User: The target is a DUF211 domain-containing protein from unclassified Candidatus Micrarchaeota.

Target sequence: MSMHRAWLRSSTYKKRYSMVKVKLLVLDVMKPIDPGTIELSKSLNELPDVHLVDITITEVERKVEAIKILIEGTDLNYEAIRKLLERHGASIHNVERVTTNKV

Starting binder: SKEEEKQRQLAKRRKEFEDFIKDLLPEDQALYRKKFEEFIAEASKRDNKLPREVMFLTFMNKAEAEQDAREAARNA

Here is the predicted structure of the unmutated complex.
Amino acid sequence: MSMHRAWLRSSTYKKRYSMVKVKLLVLDVMKPIDPGTIELSKSLNELPDVHLVDITITEVERKVEAIKILIEGTDLNYEAIRKLLERHGASIHNVERVTTNKV
Amino acid sequence: SKEEEKQRQLAKRRKEFEDFIKDLLPEDQALYRKKFEEFIAEASKRDNKLPREVMFLTFMNKAEAEQDAREAARNA
């Protein structure tokens, strides 16, 4: 007597999040004066899928700056961006805007 | 209030997360629960809704991809 094995999926969950890509982030960031804006922009542009970085300085104190960072790409990785900023001593205080696209 | 809205948002995302893991193997459930609690801890530090939403999207995207890889390996 032969038995047929059926492939059963271990989950009935319909994927929802890997089909959504982040195209644009606008971030409110606090950073030390050093590294400068251009150096930070170059570092962000080295990340995969980043196509454009636009940085506006919104307020300057003696040792810190408040900046607004616009990042455009095809599949932005928020956690990678956050960790890169932290390595430079910067911190994200708010996400002002997110644009997404369905794949 | 903002704190009440945060707790409602995180509760909704926890329900979505539980839906994701409910039919997975127990060891996979345990792995993802540990990672989810780390996400909750970090998201709870954010006062505004949009950072928490982006963090959740990133978390679930990675979790879905990891689970796809685990299932592919087990069925190969």

Expert: Every structure and every effect on binding described here comes from computation, not experiment.

User: The first mutant pairs F56→Y with N61→Y in the binder's third helix. F56 rests against target Y17, while N61 hydrogen-bonds to that residue's backbone and touches target S18. Is predicted binding better, or not?

Expert: Not. It's far worse, and no reliable binding mode emerges. Tyrosine adds a hydroxyl at 56 and considerable bulk at 61, and either could be responsible.

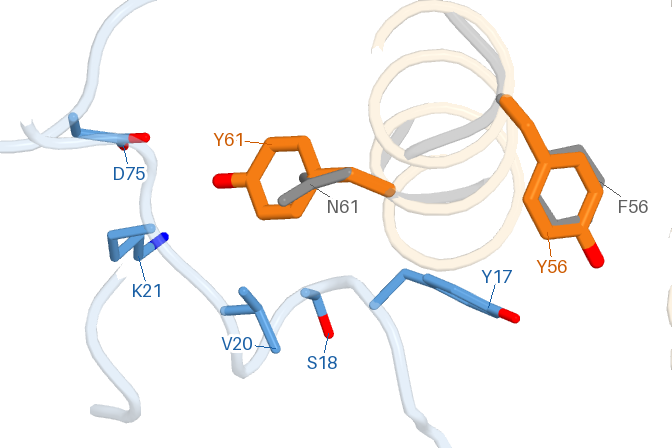
Binder N61→Y and F56→Y, overlaid on the earlier pose near target Y17, S18 and V20, with old side chains gray, new ones orange and target residues blue. Only one of the repeated predictions is pictured each time, with dashes for its possible hydrogen bonds; some don't hold up in repeat predictions, and the text doesn't count them.

User: Could you say whether N61→M alone, replacing the amide that bonds to the target's Y17 backbone, is expected to attach better?

Expert: No, it is expected to attach far less well. The binder sits differently, with M61 against target L8, Y78, V95 and V98. Methionine cannot replace the amide's hydrogen bond, which may help fix the original placement.

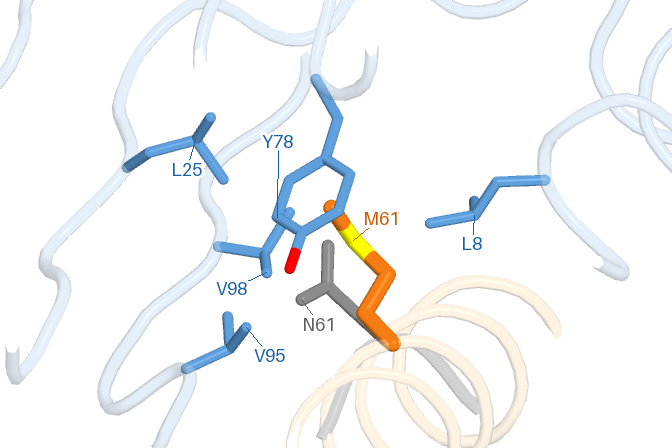
N61→M near target L8, Y78, V95 and V98, with the old binder overlaid on the new pose.

User: Is modelled binding enhanced by F56→H, which changes the ring lying against target Y17?

Expert: No, greatly diminished, with no dependable pose. Histidine is smaller and more polar, so this contact probably needs a hydrophobic ring.

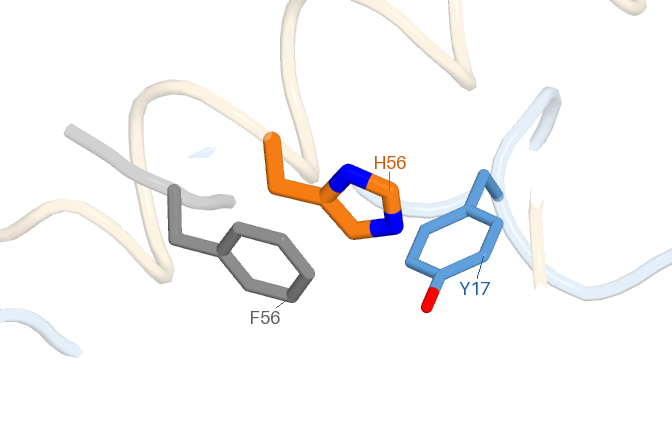
F56→H beside target Y17.

User: Binder E64, in the third helix, hydrogen-bonds to target Y13, S18 and the backbone from R16 to S18. Is predicted binding better after E64→V?

Expert: It's far worse, and the binder's placement becomes uncertain. Short, nonpolar valine cannot accept hydrogen bonds, which likely leaves that target loop unanchored.

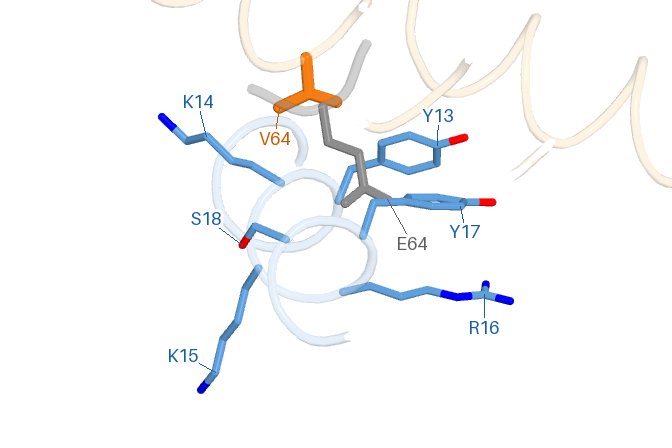
E64→V beside the target loop from Y13 to S18.

User: Could you say whether E64→Y, at that same loop-binding position, should attach better?

Expert: No, it is predicted to attach far less well, again without a trustworthy pose. A hydroxyl on a bulky ring seems a poor substitute for a carboxylate that gathers backbone NH groups around itself.

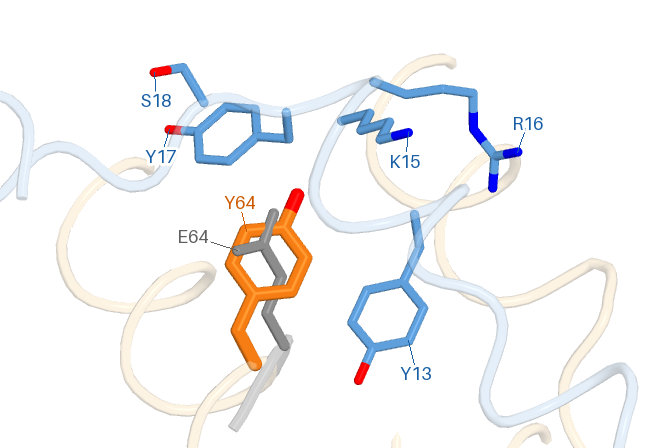
E64→Y near target Y13 and K15 to S18.

User: Binder E16, in the first helix, hydrogen-bonds to target Y17, and E71, in the third, has no lasting partner. Is computed binding enhanced by E16→L with E71→R?

Expert: No, sharply diminished, and no convincing complex forms. Both mutations remove negative charge from a binder facing a basic loop, a plausible cause, though their effects cannot be separated.

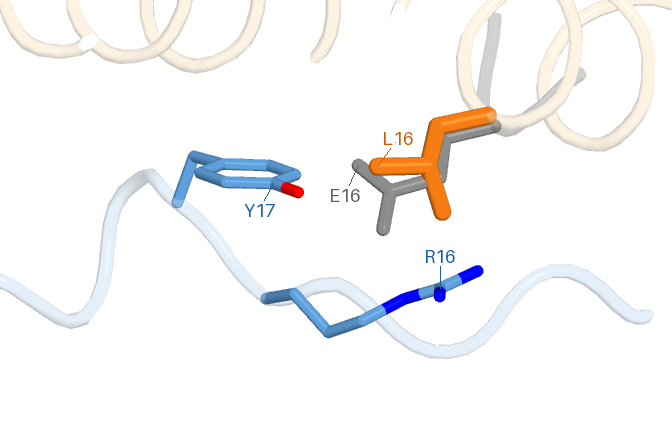
E16→L, overlaid on the earlier pose beside target R16 and Y17.

User: Binder P51, early in the third helix, touches target N94 and V95. Is predicted binding better after P51→L, or not?

Expert: Better, yes, and this becomes the running best. L51 lies against target Y78 and V95, probably filling a hydrophobic patch that proline covers poorly. Binder R46 and N48 also gain hydrogen bonds to the target backbone at I92 and V95, although N48 loses its bond to target N94.

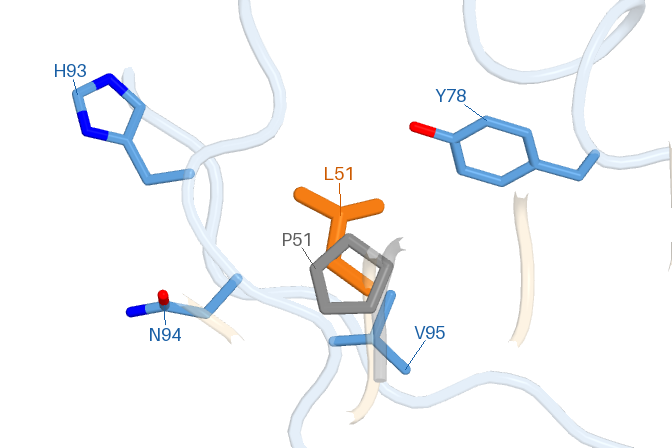
P51→L near target Y78, H93, N94 and V95.

User: Neighbouring binder L50 lies across target V95, R97 and V98. Could you say whether adding L50→K is expected to improve attachment?

Expert: No, it is expected to attach less well. K50 keeps target V95 and bonds to the E96 backbone, but leaves R97 and V98. The new bond apparently does not repay the lost nonpolar contact.

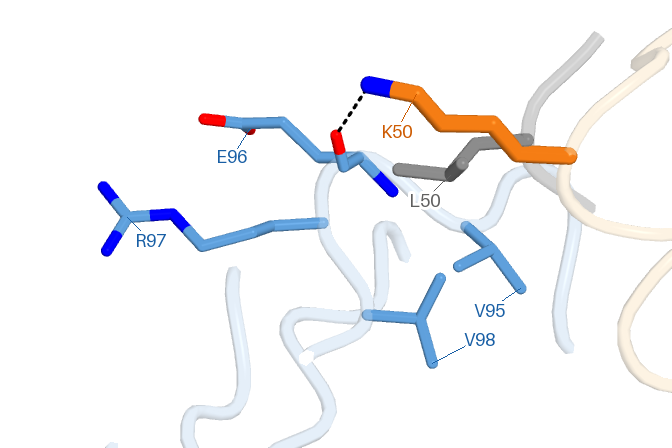
L50→K along target V95 to V98.

User: Is modelled binding enhanced by R46→H, in the binder loop, where arginine bonds to the target's I92 backbone?

Expert: No, essentially unaltered, so R46 stays. H46 finds no regular partner, which suggests that this bond is dispensable, or that gains such as binder D23 bonding to target T12 offset it.

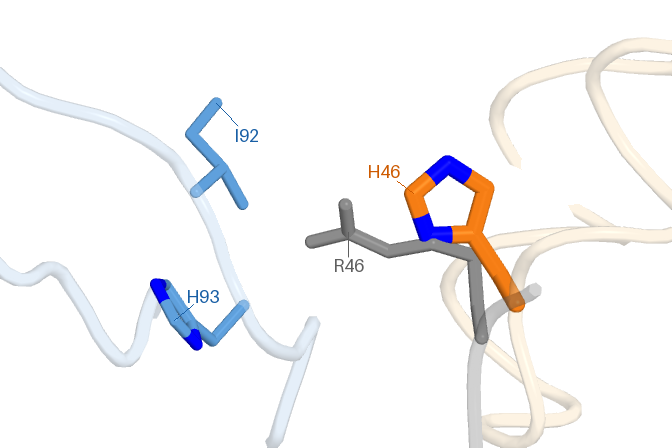
R46→H near target I92 and H93.

User: Binder L24, in the loop after the first helix, touches target T12 and Y13. Is predicted binding better after L24→F?

Expert: It's worse. F24 makes no lasting contact, the binder shifts, and binder E16 and N61 lose their hydrogen bonds to target Y17. The larger ring may not fit where leucine does.

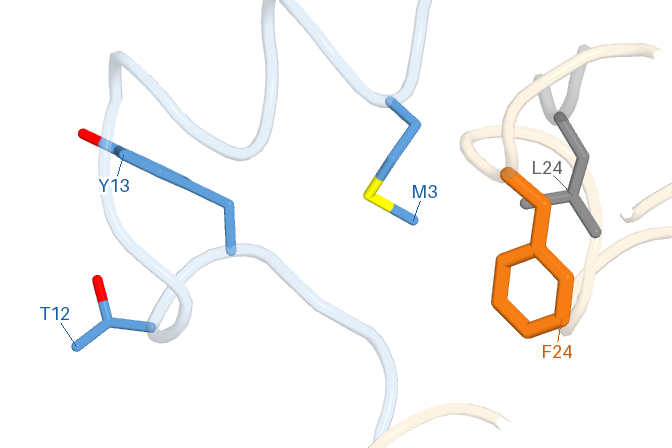
L24→F near target M3, T12 and Y13.

User: Could you say whether L51→Y, replacing the leucine against target Y78 and V95, should attach better?

Expert: No, it is predicted to attach less well. Y51 hydrogen-bonds to target Y78 and also reaches I92 and H93, but the binder moves, pulling its V54 off target L25 and its R46 off target I92. The site seems to suit a medium-sized side chain.

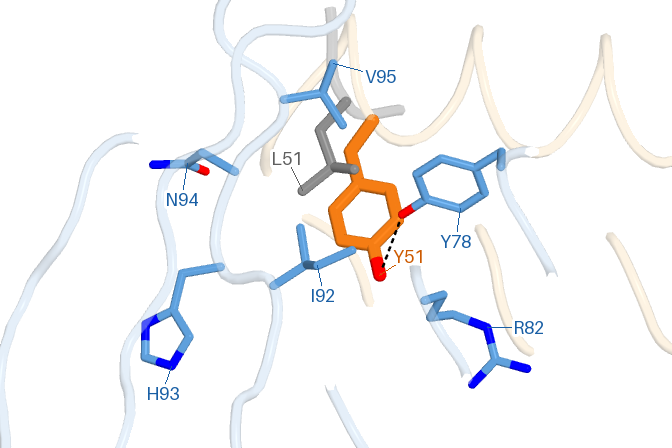
L51→Y among target Y78, R82 and I92 to V95.

User: Is computed binding enhanced by Q67→M, at a third-helix position touching target Y13?

Expert: No, essentially unaltered, and Q67 stays. M67 does not hold on to the target, so the original contact probably contributes little.

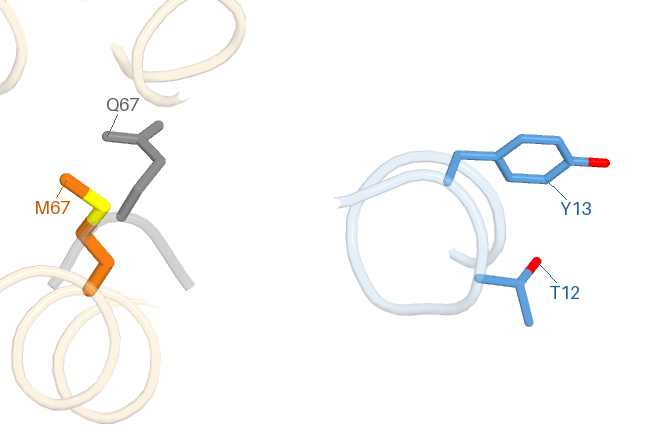
Q67→M near target T12 and Y13.

User: Is predicted binding better after R46→N, which also replaces the arginine bonded to target I92?

Expert: It's worse. N46 has no consistent partner. Histidine gives up the same bond at no clear cost, so the contacts do not explain the difference.

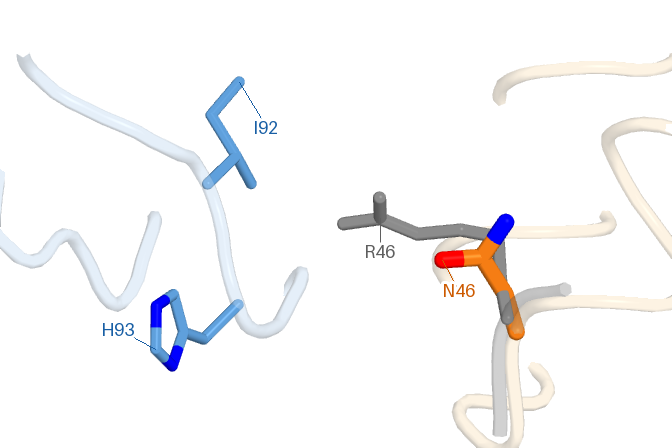
R46→N near target I92 and H93.

User: Binder E16 bonds to target Y17, and T58, in the third helix, only grazes target Y78 and E79. Could you say whether E16→D with T58→S is expected to attach better?

Expert: Yes, it is expected to attach better, and both mutations enter the running best. D16 keeps the bond to target Y17 and adds a salt bridge to target K15, while S58 settles against target Y78. Binder N61 switches to the target's S18 backbone. Better charge pairing or a closer fit could explain the gain, but neither mutation is tested alone.

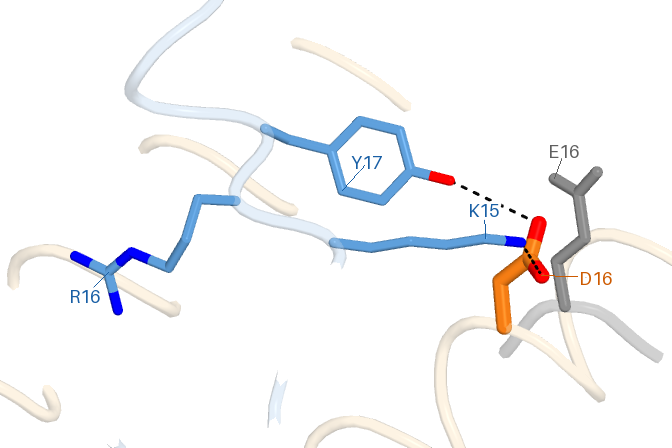
E16→D near target K15, R16 and Y17.

User: Binder E64 now forms a salt bridge with target R16 alongside its hydrogen bonds to that loop. Is modelled binding enhanced by E64→H?

Expert: No, diminished. H64 touches target Y13 and M19 but makes none of those polar interactions. As with valine and tyrosine, the missing carboxylate is the likely cause.

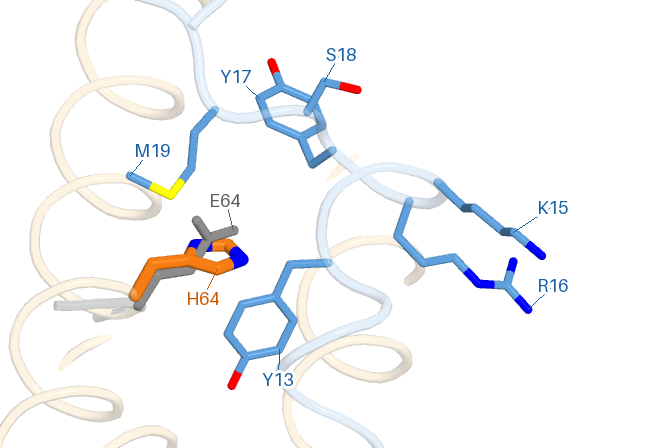
E64→H near target Y13 and K15 to M19.

User: Binder L24 is now largely clear of the target, and L57, in the third helix, nestles against target Y17 and V20. Is predicted binding better after L24→K with L57→Q?

Expert: It's worse. K24 stays unengaged, while Q57 bonds to the target backbone at Y17 and V20, and binder N61 loses its bond to target S18. Giving up leucine's hydrophobic contact with V20 may be the cost, though K24 could contribute.

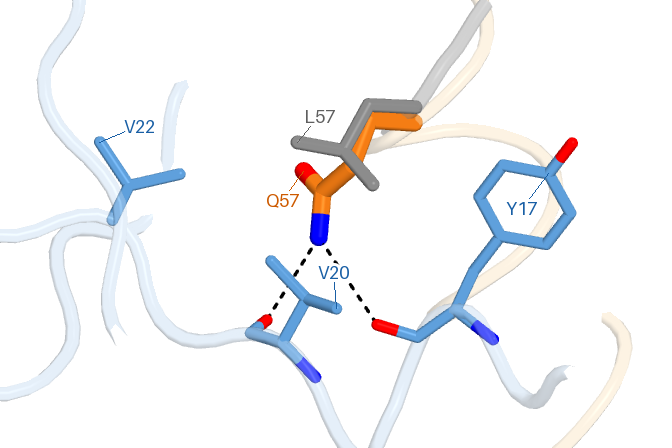
L57→Q near target Y17, V20 and V22.

User: Binder P26, in the second helix, makes no regular contact with the target. Could you say whether P26→I should attach better?

Expert: No, it is predicted to attach about as before, so P26 stays. I26 also remains off the interface, which probably explains the indifference.

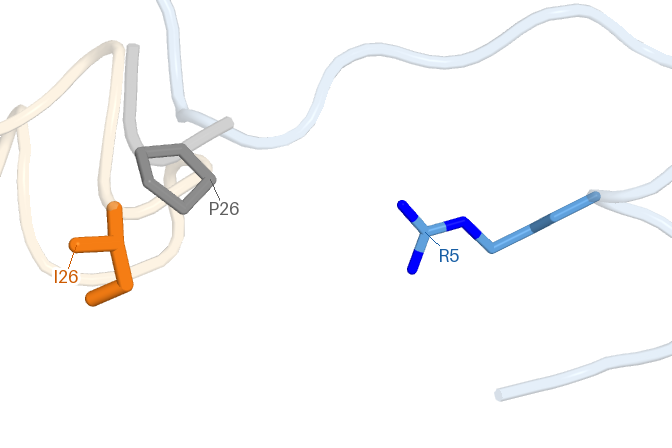
P26→I with target R5.

User: Is computed binding enhanced by N61→Q, where asparagine currently bonds to the target's S18 backbone?

Expert: Yes, enhanced, making this the running best. Q61 bonds to the target backbone at Y17 and V20 and leans against Y17. Binder D16 gains a salt bridge to target R16, and binder E64 a bond to that residue's backbone. The extra methylene likely improves reach while keeping the amide that methionine and tyrosine lack.

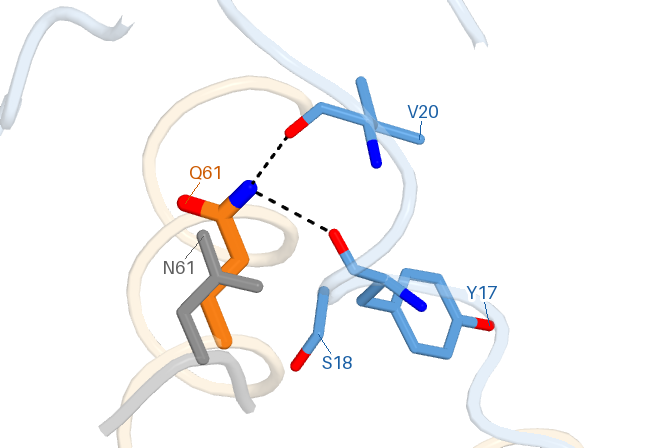
N61→Q near target Y17, S18 and V20.

User: Which design is best overall?

Expert: That last mutant, carrying E16→D, P51→L, T58→S and N61→Q. It is predicted to bind far better than the start, and its modelled interface is confident.

Its sequence: SKEEEKQRQLAKRRKDFEDFIKDLLPEDQALYRKKFEEFIAEASKRDNKLLREVMFLSFMQKAEAEQDAREAARNA

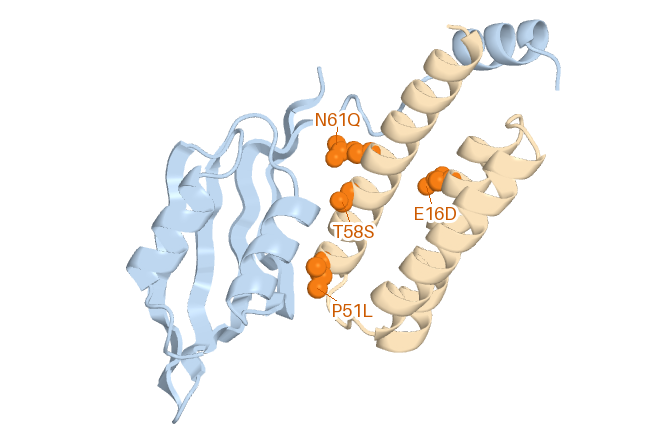
The final complex, with the target pale blue, the binder pale orange and side chains that differ from the start as orange spheres.

User: What does this target want from a binder?

Expert: The predictions favor a helix spanning two sites. At the target's basic loop, Y13 to S18, they favor glutamate at binder position 64 and glutamine at 61, both bonding to exposed backbone. Acidic binder residues D16, D19 and D68 pair with target R16 and K15, while hydrophobic F56, L57 and M60 surround target Y17.

At the patch formed by target L25, Y78, V95 and V98, they favor medium-sized aliphatic side chains: binder L50, L51 and V54. Serine at 58 fits beside them, though its benefit is seen only together with D16.

They disfavor losing the carboxylate at 64 or the amide at 61, putting histidine at 56, lysine at 50 or asparagine at 46, and enlarging 24 or 51 to an aromatic ring. A new hydrogen bond is not expected to help if it costs hydrophobic contact or displaces the binder.